A lone methionine sits among the helical valines and leucines of the binding site on this target, a type II toxin-antitoxin HicB family antitoxin from Streptomyces. Acidic residues border that patch, and strands and loops make up the rest of the site.

Target sequence: MKGEVTENNIYHAIATREDAHWVVAINDLPEGLVGVTQGRTWSEARKMAADVVALLLEIPEESFEVVMRPSDPEMADAIITAEKAKEEAELANKAAVEAMAAAARTLTRKATVRDAGSMLGVSHQYIAKLAPRGS

Starting binder sequence: MDAEELEELLEKFKKQLKKLMKKFFKFVDNNPDDPSPKRIKRFGRIIYEFRERVASLEIILARRRA

Predicted complex (target, then binder):
């Protein structure tokens, strides 16, 4: 592995709809390489882009990721907004799970697993999963 | 896409096809005893797709010049 390799596990690509195809411009390729491919569907276009990267650079397909965005700004903004909202929901859910686990541990020190479940509005099996006590 | 943009795209696809074919022959030459069938198939598919797209673009551009 030679040449410039500081950021070679992510390759950014921009896809533009042209008639019946997505035309893909692949960024972050070493000098002298042509960063273009295409596909009839979004999925095919991303797969073709990954194949181009893997074959041109002679690297395993598992060693990198292609992050593809549409060139149309309305489409790009919609995707970014949806991804941001999903990430925020995932963080909130993780925080809720952690809070529930902490509550389960606190309650089961002074109450049964069955009572802790009733107090938190979940099954006692879920409490036992969150606050295991050996047997 | 206008005709000038299509011509630029066609040239880019031709360059990509040429590079992929060079990589394919190099891959075969470098793996005489164990050429992975999966890699040969992948090369074949992507080269085929580029050849088909180049042919399609050449037809489109020929029609615009007529």
């Amino acid at each position: 592995m030679k040449g410039e390799v500081t950021e070679n596990n992510i390759y950014h690509a921009i896809a533009t709809r042209e008639d019946a195809h997505w035309v893909v411009a692949i960024n972050d390729l070493p000098e002298g390489l042509v960063g273009v491919t295409q596909g009839r569907t979004w999925s095919e276009a991303r797969k073709m882009a990954a194949d181009v990267v893997a074959l041109l650079l002679e690297i395993p397909e598992e060693s990198f990721e292609v992050v593809m965005r549409p060139s149309d700004p309305e489409m790009a903004d919609a995707i970014i907004t949806a991804e941001k909202a999903k990430e925020e929901a995932e963080l909130a859910n993780k925080a809720a799970v952690e809070a529930m686990a902490a509550a389960a541990r606190t309650l089961t020190r002074k109450a049964t697993v069955r009572d802790a479940g009733s107090m938190l509005g979940v099954s006692h099996q879920y409490i036992a999963k969150l606050a295991p006590r050996g047997s | 896409m206008d005709a000038e943009e299509l011509e630029e795209l066609l040239e880019k696809f031709k360059k990509q096809l040429k590079k992929l074919m060079k990589k394919f022959f190099k891959f075969v030459d470098n793996n005489p005893d164990d050429p992975s069938p999966k890699r040969i198939k992948r090369f074949g598919r992507i080269i085929y797709e580029f050849r088909e797209r180049v042919a399609s673009l050449e037809i489109i551009l020929a029609r615009r010049r007529a």

All structures and outcomes were computed rather than measured, with each substitution judged by its predicted interface.

The 66-residue minibinder met the target with two helices. The first ran from the target's Val23 and Val36, past the Val34 loop, to Leu55, Leu56 and Glu58. The second lay against that methionine, the target's Met48, along with Asp51 and Val52, and reached His21 and Gln38. Each round made one substitution in the running best, initially the starting design.

## Round 1: K15W

K15W, in the binder's first helix, scored far below the starting design. Lys15 had packed against the target's Val34, and tryptophan did the same without finding another partner. Binder Phe50 gained the target's Val36, but the salt bridge from binder Lys26 to target Glu58 disappeared, as did some other packing. The large ring may have suited this loop less well than a flexible, charged chain.

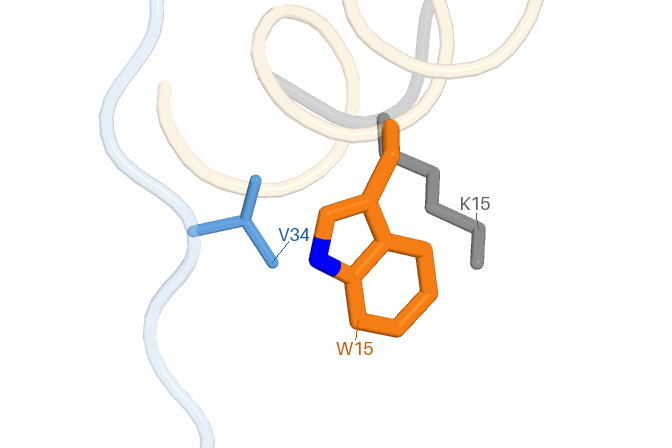
K15W beside the target's Val34, with the old side chain in gray, the new one in orange and target residues in blue. Each close-up shows one of several predicted models, with close polar atoms joined by dashes; the description keeps to bonds found in a majority of the models.

## Round 2: L9F

L9F also fell far below the running best. Leu9, early in the first helix, had rested on the target's Val23, and phenylalanine reached both Val23 and Val36. However, binder Gln16 lost its hydrogen bond to the backbone of target Val34, and the bridge to target Glu58 from Lys26 went too. The extra bulk may have shifted the helix, costing more than the added packing was worth.

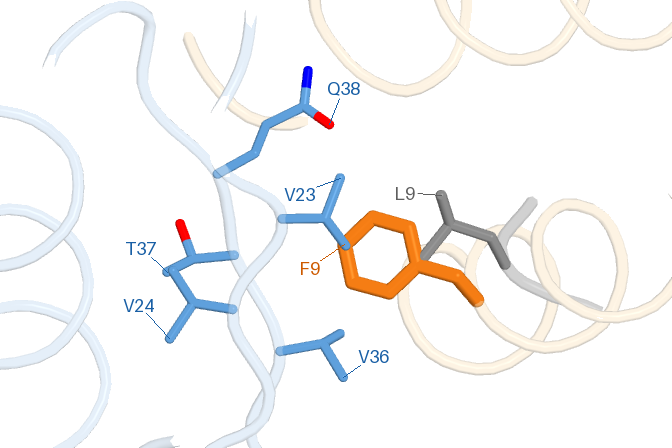
L9F with the target's Val23, Val24, Val36, Thr37 and Gln38.

## Round 3: K19N

With K19N, the design scored above the running best. Lys19, in the first helix, had packed on the target's Leu56, whereas asparagine only grazed Leu56 and Val34. A short, neutral side chain may sit more comfortably than a charged one beside these nonpolar residues, though the contacts alone did not explain the gain. K19N was carried forward.

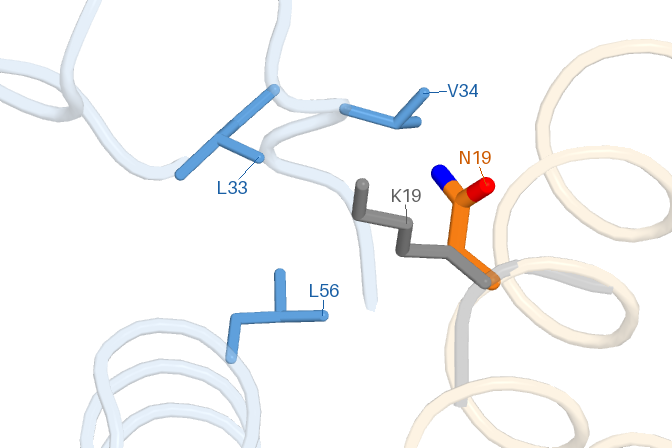
K19N near the target's Leu33, Val34 and Leu56.

## Round 4: Q16M

Q16M came in below the running best, which now carried Asn19. From the first helix, Gln16 had hydrogen-bonded to the backbone of the target's Val34 and Val36 while packing on Val34. Methionine packed on the target's Val36, Val52 and Leu56 but made neither bond. Exposed backbone groups need polar partners once a binder covers them, which probably explains why broader hydrophobic contact did not compensate.

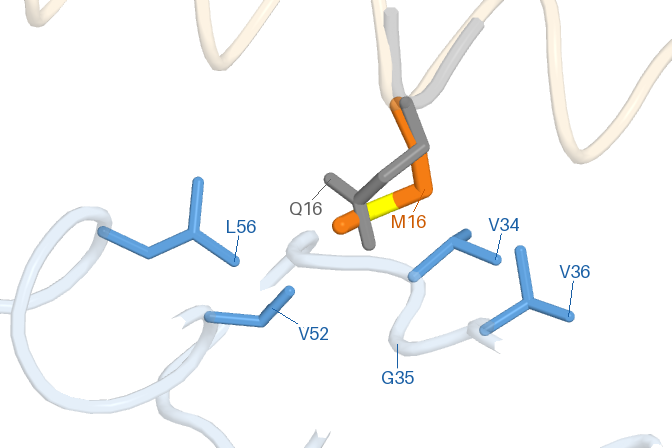
Q16M among the target's Val34, Gly35, Val36, Val52 and Leu56.

## Round 5: L9I

The L9I variant scored below the running best. Where leucine had packed on the target's Val23, isoleucine hardly reached it, and a new salt bridge from binder Arg53 to target Asp19 did not make up the difference. Isoleucine is the same size as leucine but branches nearer the backbone. Taken with the phenylalanine result, this suggested that shape mattered here as well as hydrophobicity.

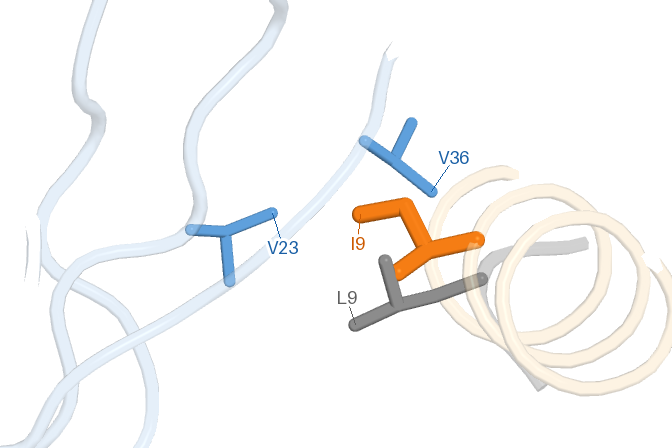
L9I beside the target's Val23 and Val36.

## Round 6: Q16S

Q16S landed far below the running best. Serine kept the hydrogen bond to the backbone of the target's Val34 but lost the one to Val36, along with the packing on Val34. Binder Lys12 and Asn19 picked up packing on the target's Val36 and Leu33, respectively. A small hydroxyl apparently could not replace an amide that spanned two backbone sites.

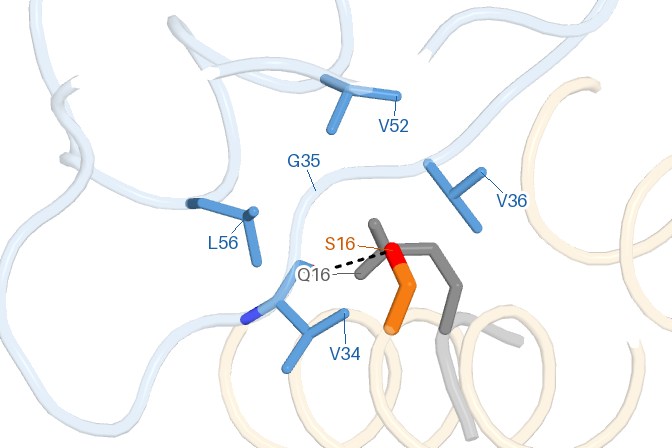
Q16S with the target's Val34, Gly35, Val36, Val52 and Leu56.

## Round 7: R53A

R53A, in the second helix, put the design below the running best. Arg53 had lain against the target's strand residues His21 and Gln38, and alanine retained only Gln38. Binder Arg42 also stopped packing on target Asp51. The long arginine side chain probably helped by covering polar surface that a methyl group could not reach.

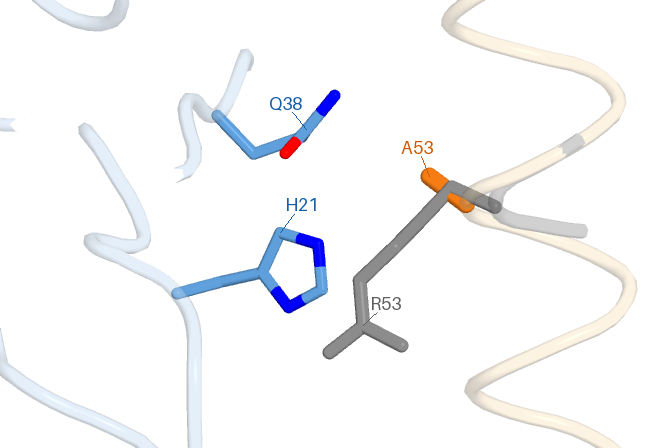
R53A facing the target's His21 and Gln38.

## Round 8: N31R

N31R scored above the running best. Neither asparagine nor arginine at this binder loop position made a steady contact with the target. Elsewhere, binder Leu20 gained packing on the target's Val52 and Leu55, and binder Lys23 gained Leu55 while Arg42 let go of it. The effect was presumably indirect, perhaps through the loop's shape or added positive charge facing an acidic target. N31R joined K19N in the running best.

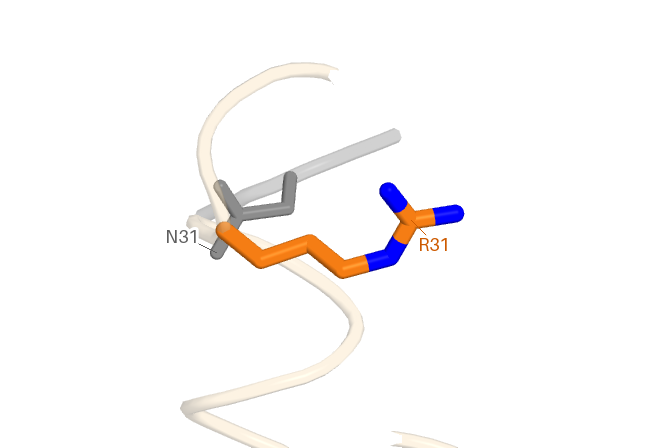
N31R, with the old binder laid onto the new pose and no target residue close enough to be drawn.

## Round 9: F13W

F13W dropped the design far below the new running best. Phe13, in the first helix, had packed across the target's strand at Val36, Thr37 and Gln38, but tryptophan made only marginal contact with Thr37. Binder Leu20 lost target Val52, and binder Arg53 lost target His21. The larger ring seemingly could not settle into the space that phenylalanine filled.

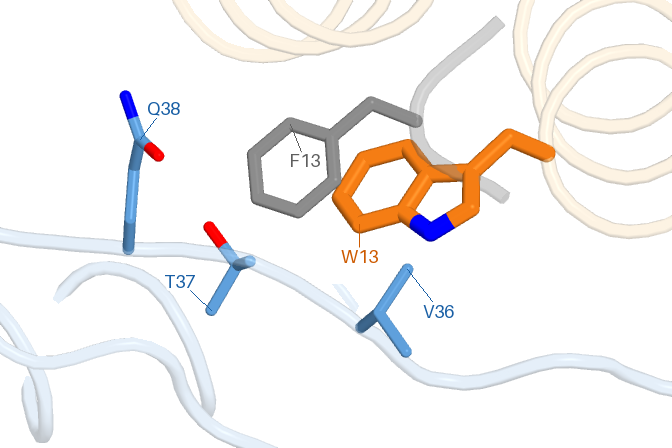
F13W against the target's Val36, Thr37 and Gln38.

## Round 10: Q16S

Tried again with Arg31 present, Q16S scored below the running best. Gln16 had by now been packing on both Val34 and Val36 of the target as well as bonding to their backbones. Serine again kept only the bond to Val34, and binder Lys23 lost its hydrogen bond to the backbone of target Leu56. The drop was smaller this time, but both backgrounds favored glutamine.

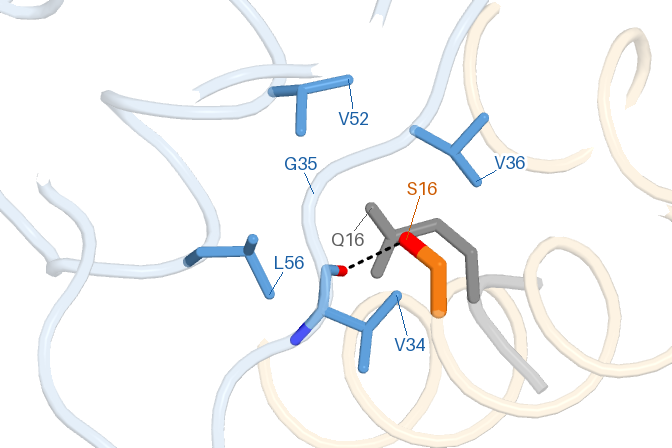
Q16S in the Arg31 background, with the target's Val34, Gly35, Val36, Val52 and Leu56.

## Round 11: R45K

R45K scored about level with the running best and was not kept. In the starting design, Arg45 of the second helix had formed a salt bridge with the target's Asp51, but by this round it lay near the like-charged target Arg40. Lysine avoided that pairing and just brushed target Glu44. Neither arrangement appeared to contribute much.

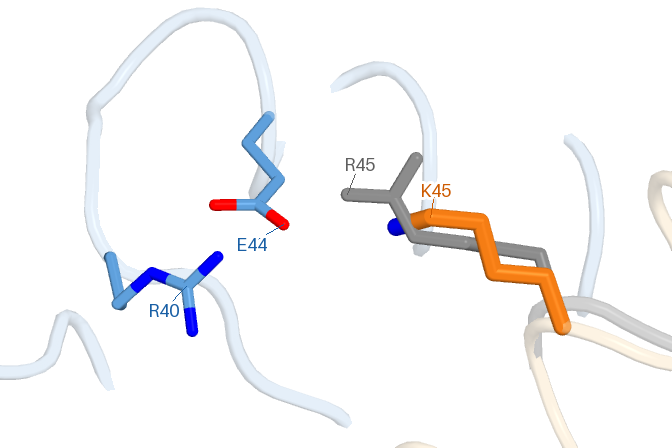
R45K near the target's Arg40 and Glu44.

## Round 12: R42K

R42K, also in the second helix, made no appreciable difference, and the running best stood. Arg42 had formed salt bridges with the target's Asp51 and Glu61 and packed on Asp51. Lysine preserved all of this and added packing on Glu61. The acidic pair seemed to accept either long, positively charged side chain.

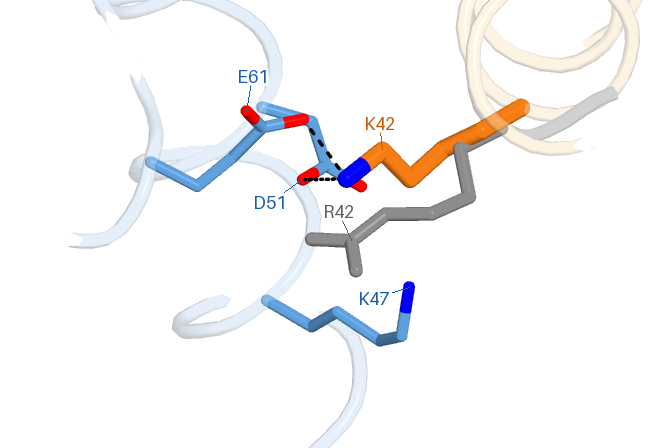
R42K with the target's Lys47, Asp51 and Glu61.

## Round 13: D34E

D34E scored on a par with the running best and was left behind. Neither aspartate nor glutamate in this binder loop had a lasting contact with the target, and nothing changed elsewhere at the interface. The swap preserved the negative charge, so it probably altered little that the target could sense.

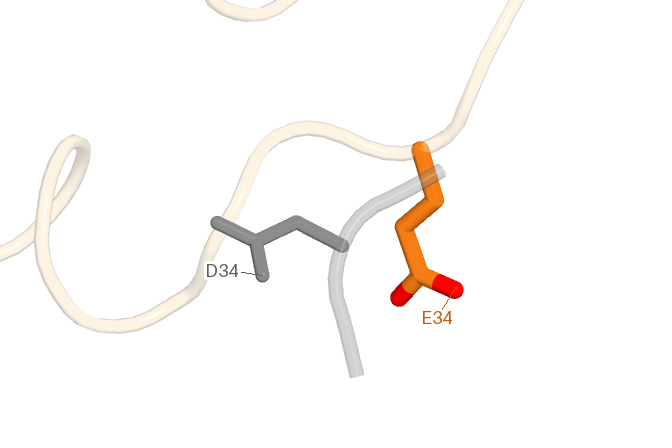
D34E, with the old binder laid onto the new pose and no target residue near enough to be drawn.

## Round 14: F24M

The design with F24M ranked below the running best. Phe24, in the first helix, had only skimmed the target's Leu55, and methionine made no steady contact. Binder Gln16, Leu20 and Lys23 lost packing on the target's Val36, Val52 and Leu55, respectively, while Arg42 and Phe50 in the second helix gained some. The ring may have braced the first helix in position, a role its few direct contacts would not reveal.

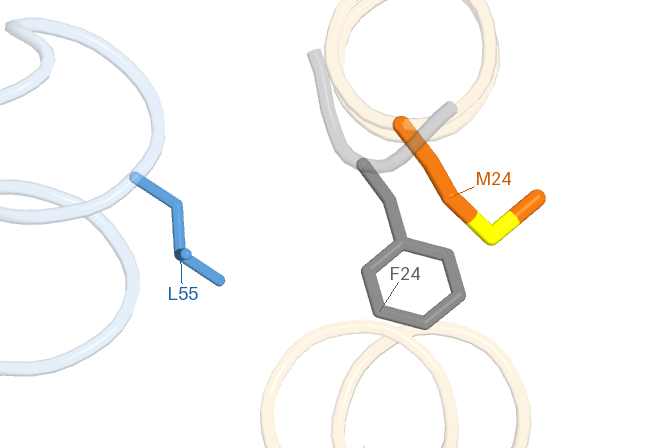
F24M beside the target's Leu55.

## Round 15: L20I

L20I likewise scored below the running best. From the first helix, Leu20 had packed into the hydrophobic patch formed by the target's Val52, Leu55 and Leu56. Isoleucine made only glancing contact with the first two, and binder Lys23 and Lys26 stopped packing on target Glu58. As at position 9, branching close to the backbone probably kept the side chain from reaching its partners.

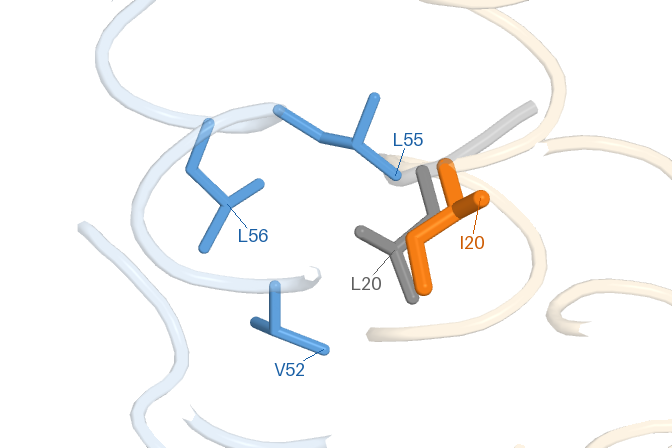
L20I facing the target's Val52, Leu55 and Leu56.

## Round 16: I46V

I46V finished roughly even with the running best and was not adopted. Ile46, in the second helix, had packed on the target's Asp51 and Val52, while valine met Met48, Asp51 and Leu55. Binder Arg45 regained its salt bridge to target Asp51, but Gln16, Leu20 and Lys23 each lost some packing. The interface appeared to absorb the smaller side chain by redistributing its contacts.

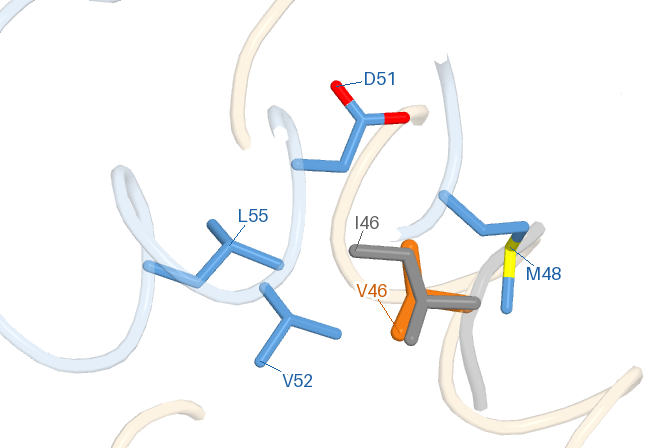
I46V among the target's Met48, Asp51, Val52 and Leu55.

## Round 17: Q16Y

Q16Y scored far below the running best. Glutamine had bonded to and packed on the target's Val34 and Val36, but with tyrosine the complex could not be modelled with confidence, so no new contacts could be assigned. A rigid, bulky ring plausibly could neither fit there nor reproduce the amide's two backbone bonds.

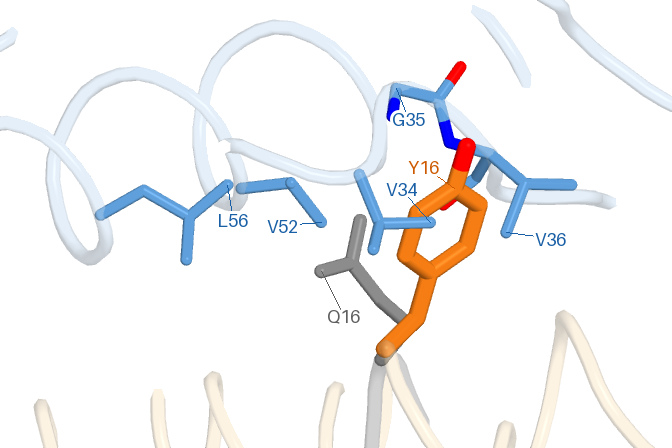
Q16Y laid onto the earlier design's pose, with the target's Val34, Gly35, Val36, Val52 and Leu56.

## The final design

The overall best carried K19N+N31R. It scored above the starting design, and its interface was predicted with confidence.

Final binder sequence: MDAEELEELLEKFKKQLKNLMKKFFKFVDNRPDDPSPKRIKRFGRIIYEFRERVASLEIILARRRA

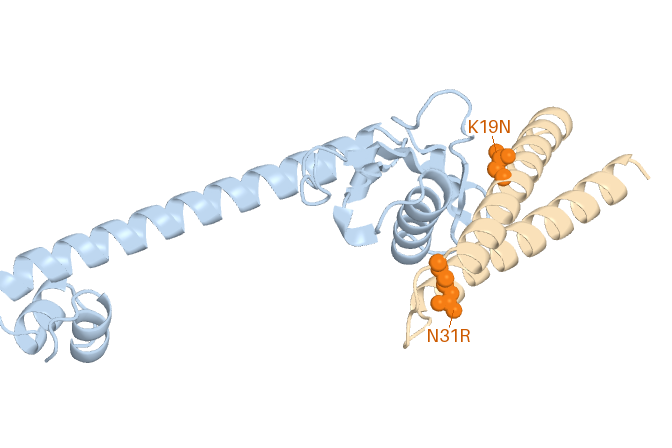
The whole final complex, with the target in pale blue, the binder in pale orange and the side chains that differ from the start as orange spheres.

## What this target wants from a binder

The predictions favored a closely fitted first helix. Binder position 16 needed glutamine, whose amide bonded to the backbone of the target's Val34 and Val36; methionine, serine and tyrosine all scored lower. Around it, the preferred binder residues were Phe13 across the target's Val36 to Gln38, Leu9 on Val23, and Leu20 on Val52, Leu55 and Leu56, with Phe24 as a likely support.

At the polar margins, the models favored a long side chain such as binder Arg53 over the target's His21 and Gln38, and accepted arginine or lysine at binder position 42 for Asp51 and Glu61. Binder Lys23 and Lys26 paired with target Glu58, Arg39 with Glu61 and Glu49 with Arg40, while binder Phe43 and Phe50 added packing, although none of these was varied. Binder positions 34, 45 and 46 tolerated the conservative swaps tried. Both gains, Asn19 and Arg31, came from residues with little or no direct contact, so such positions deserve testing.

The predictions argued against larger aromatic side chains at binder positions 9, 13, 15 and 16, against isoleucine in place of either leucine, and against giving up backbone hydrogen bonds for more hydrophobic contact.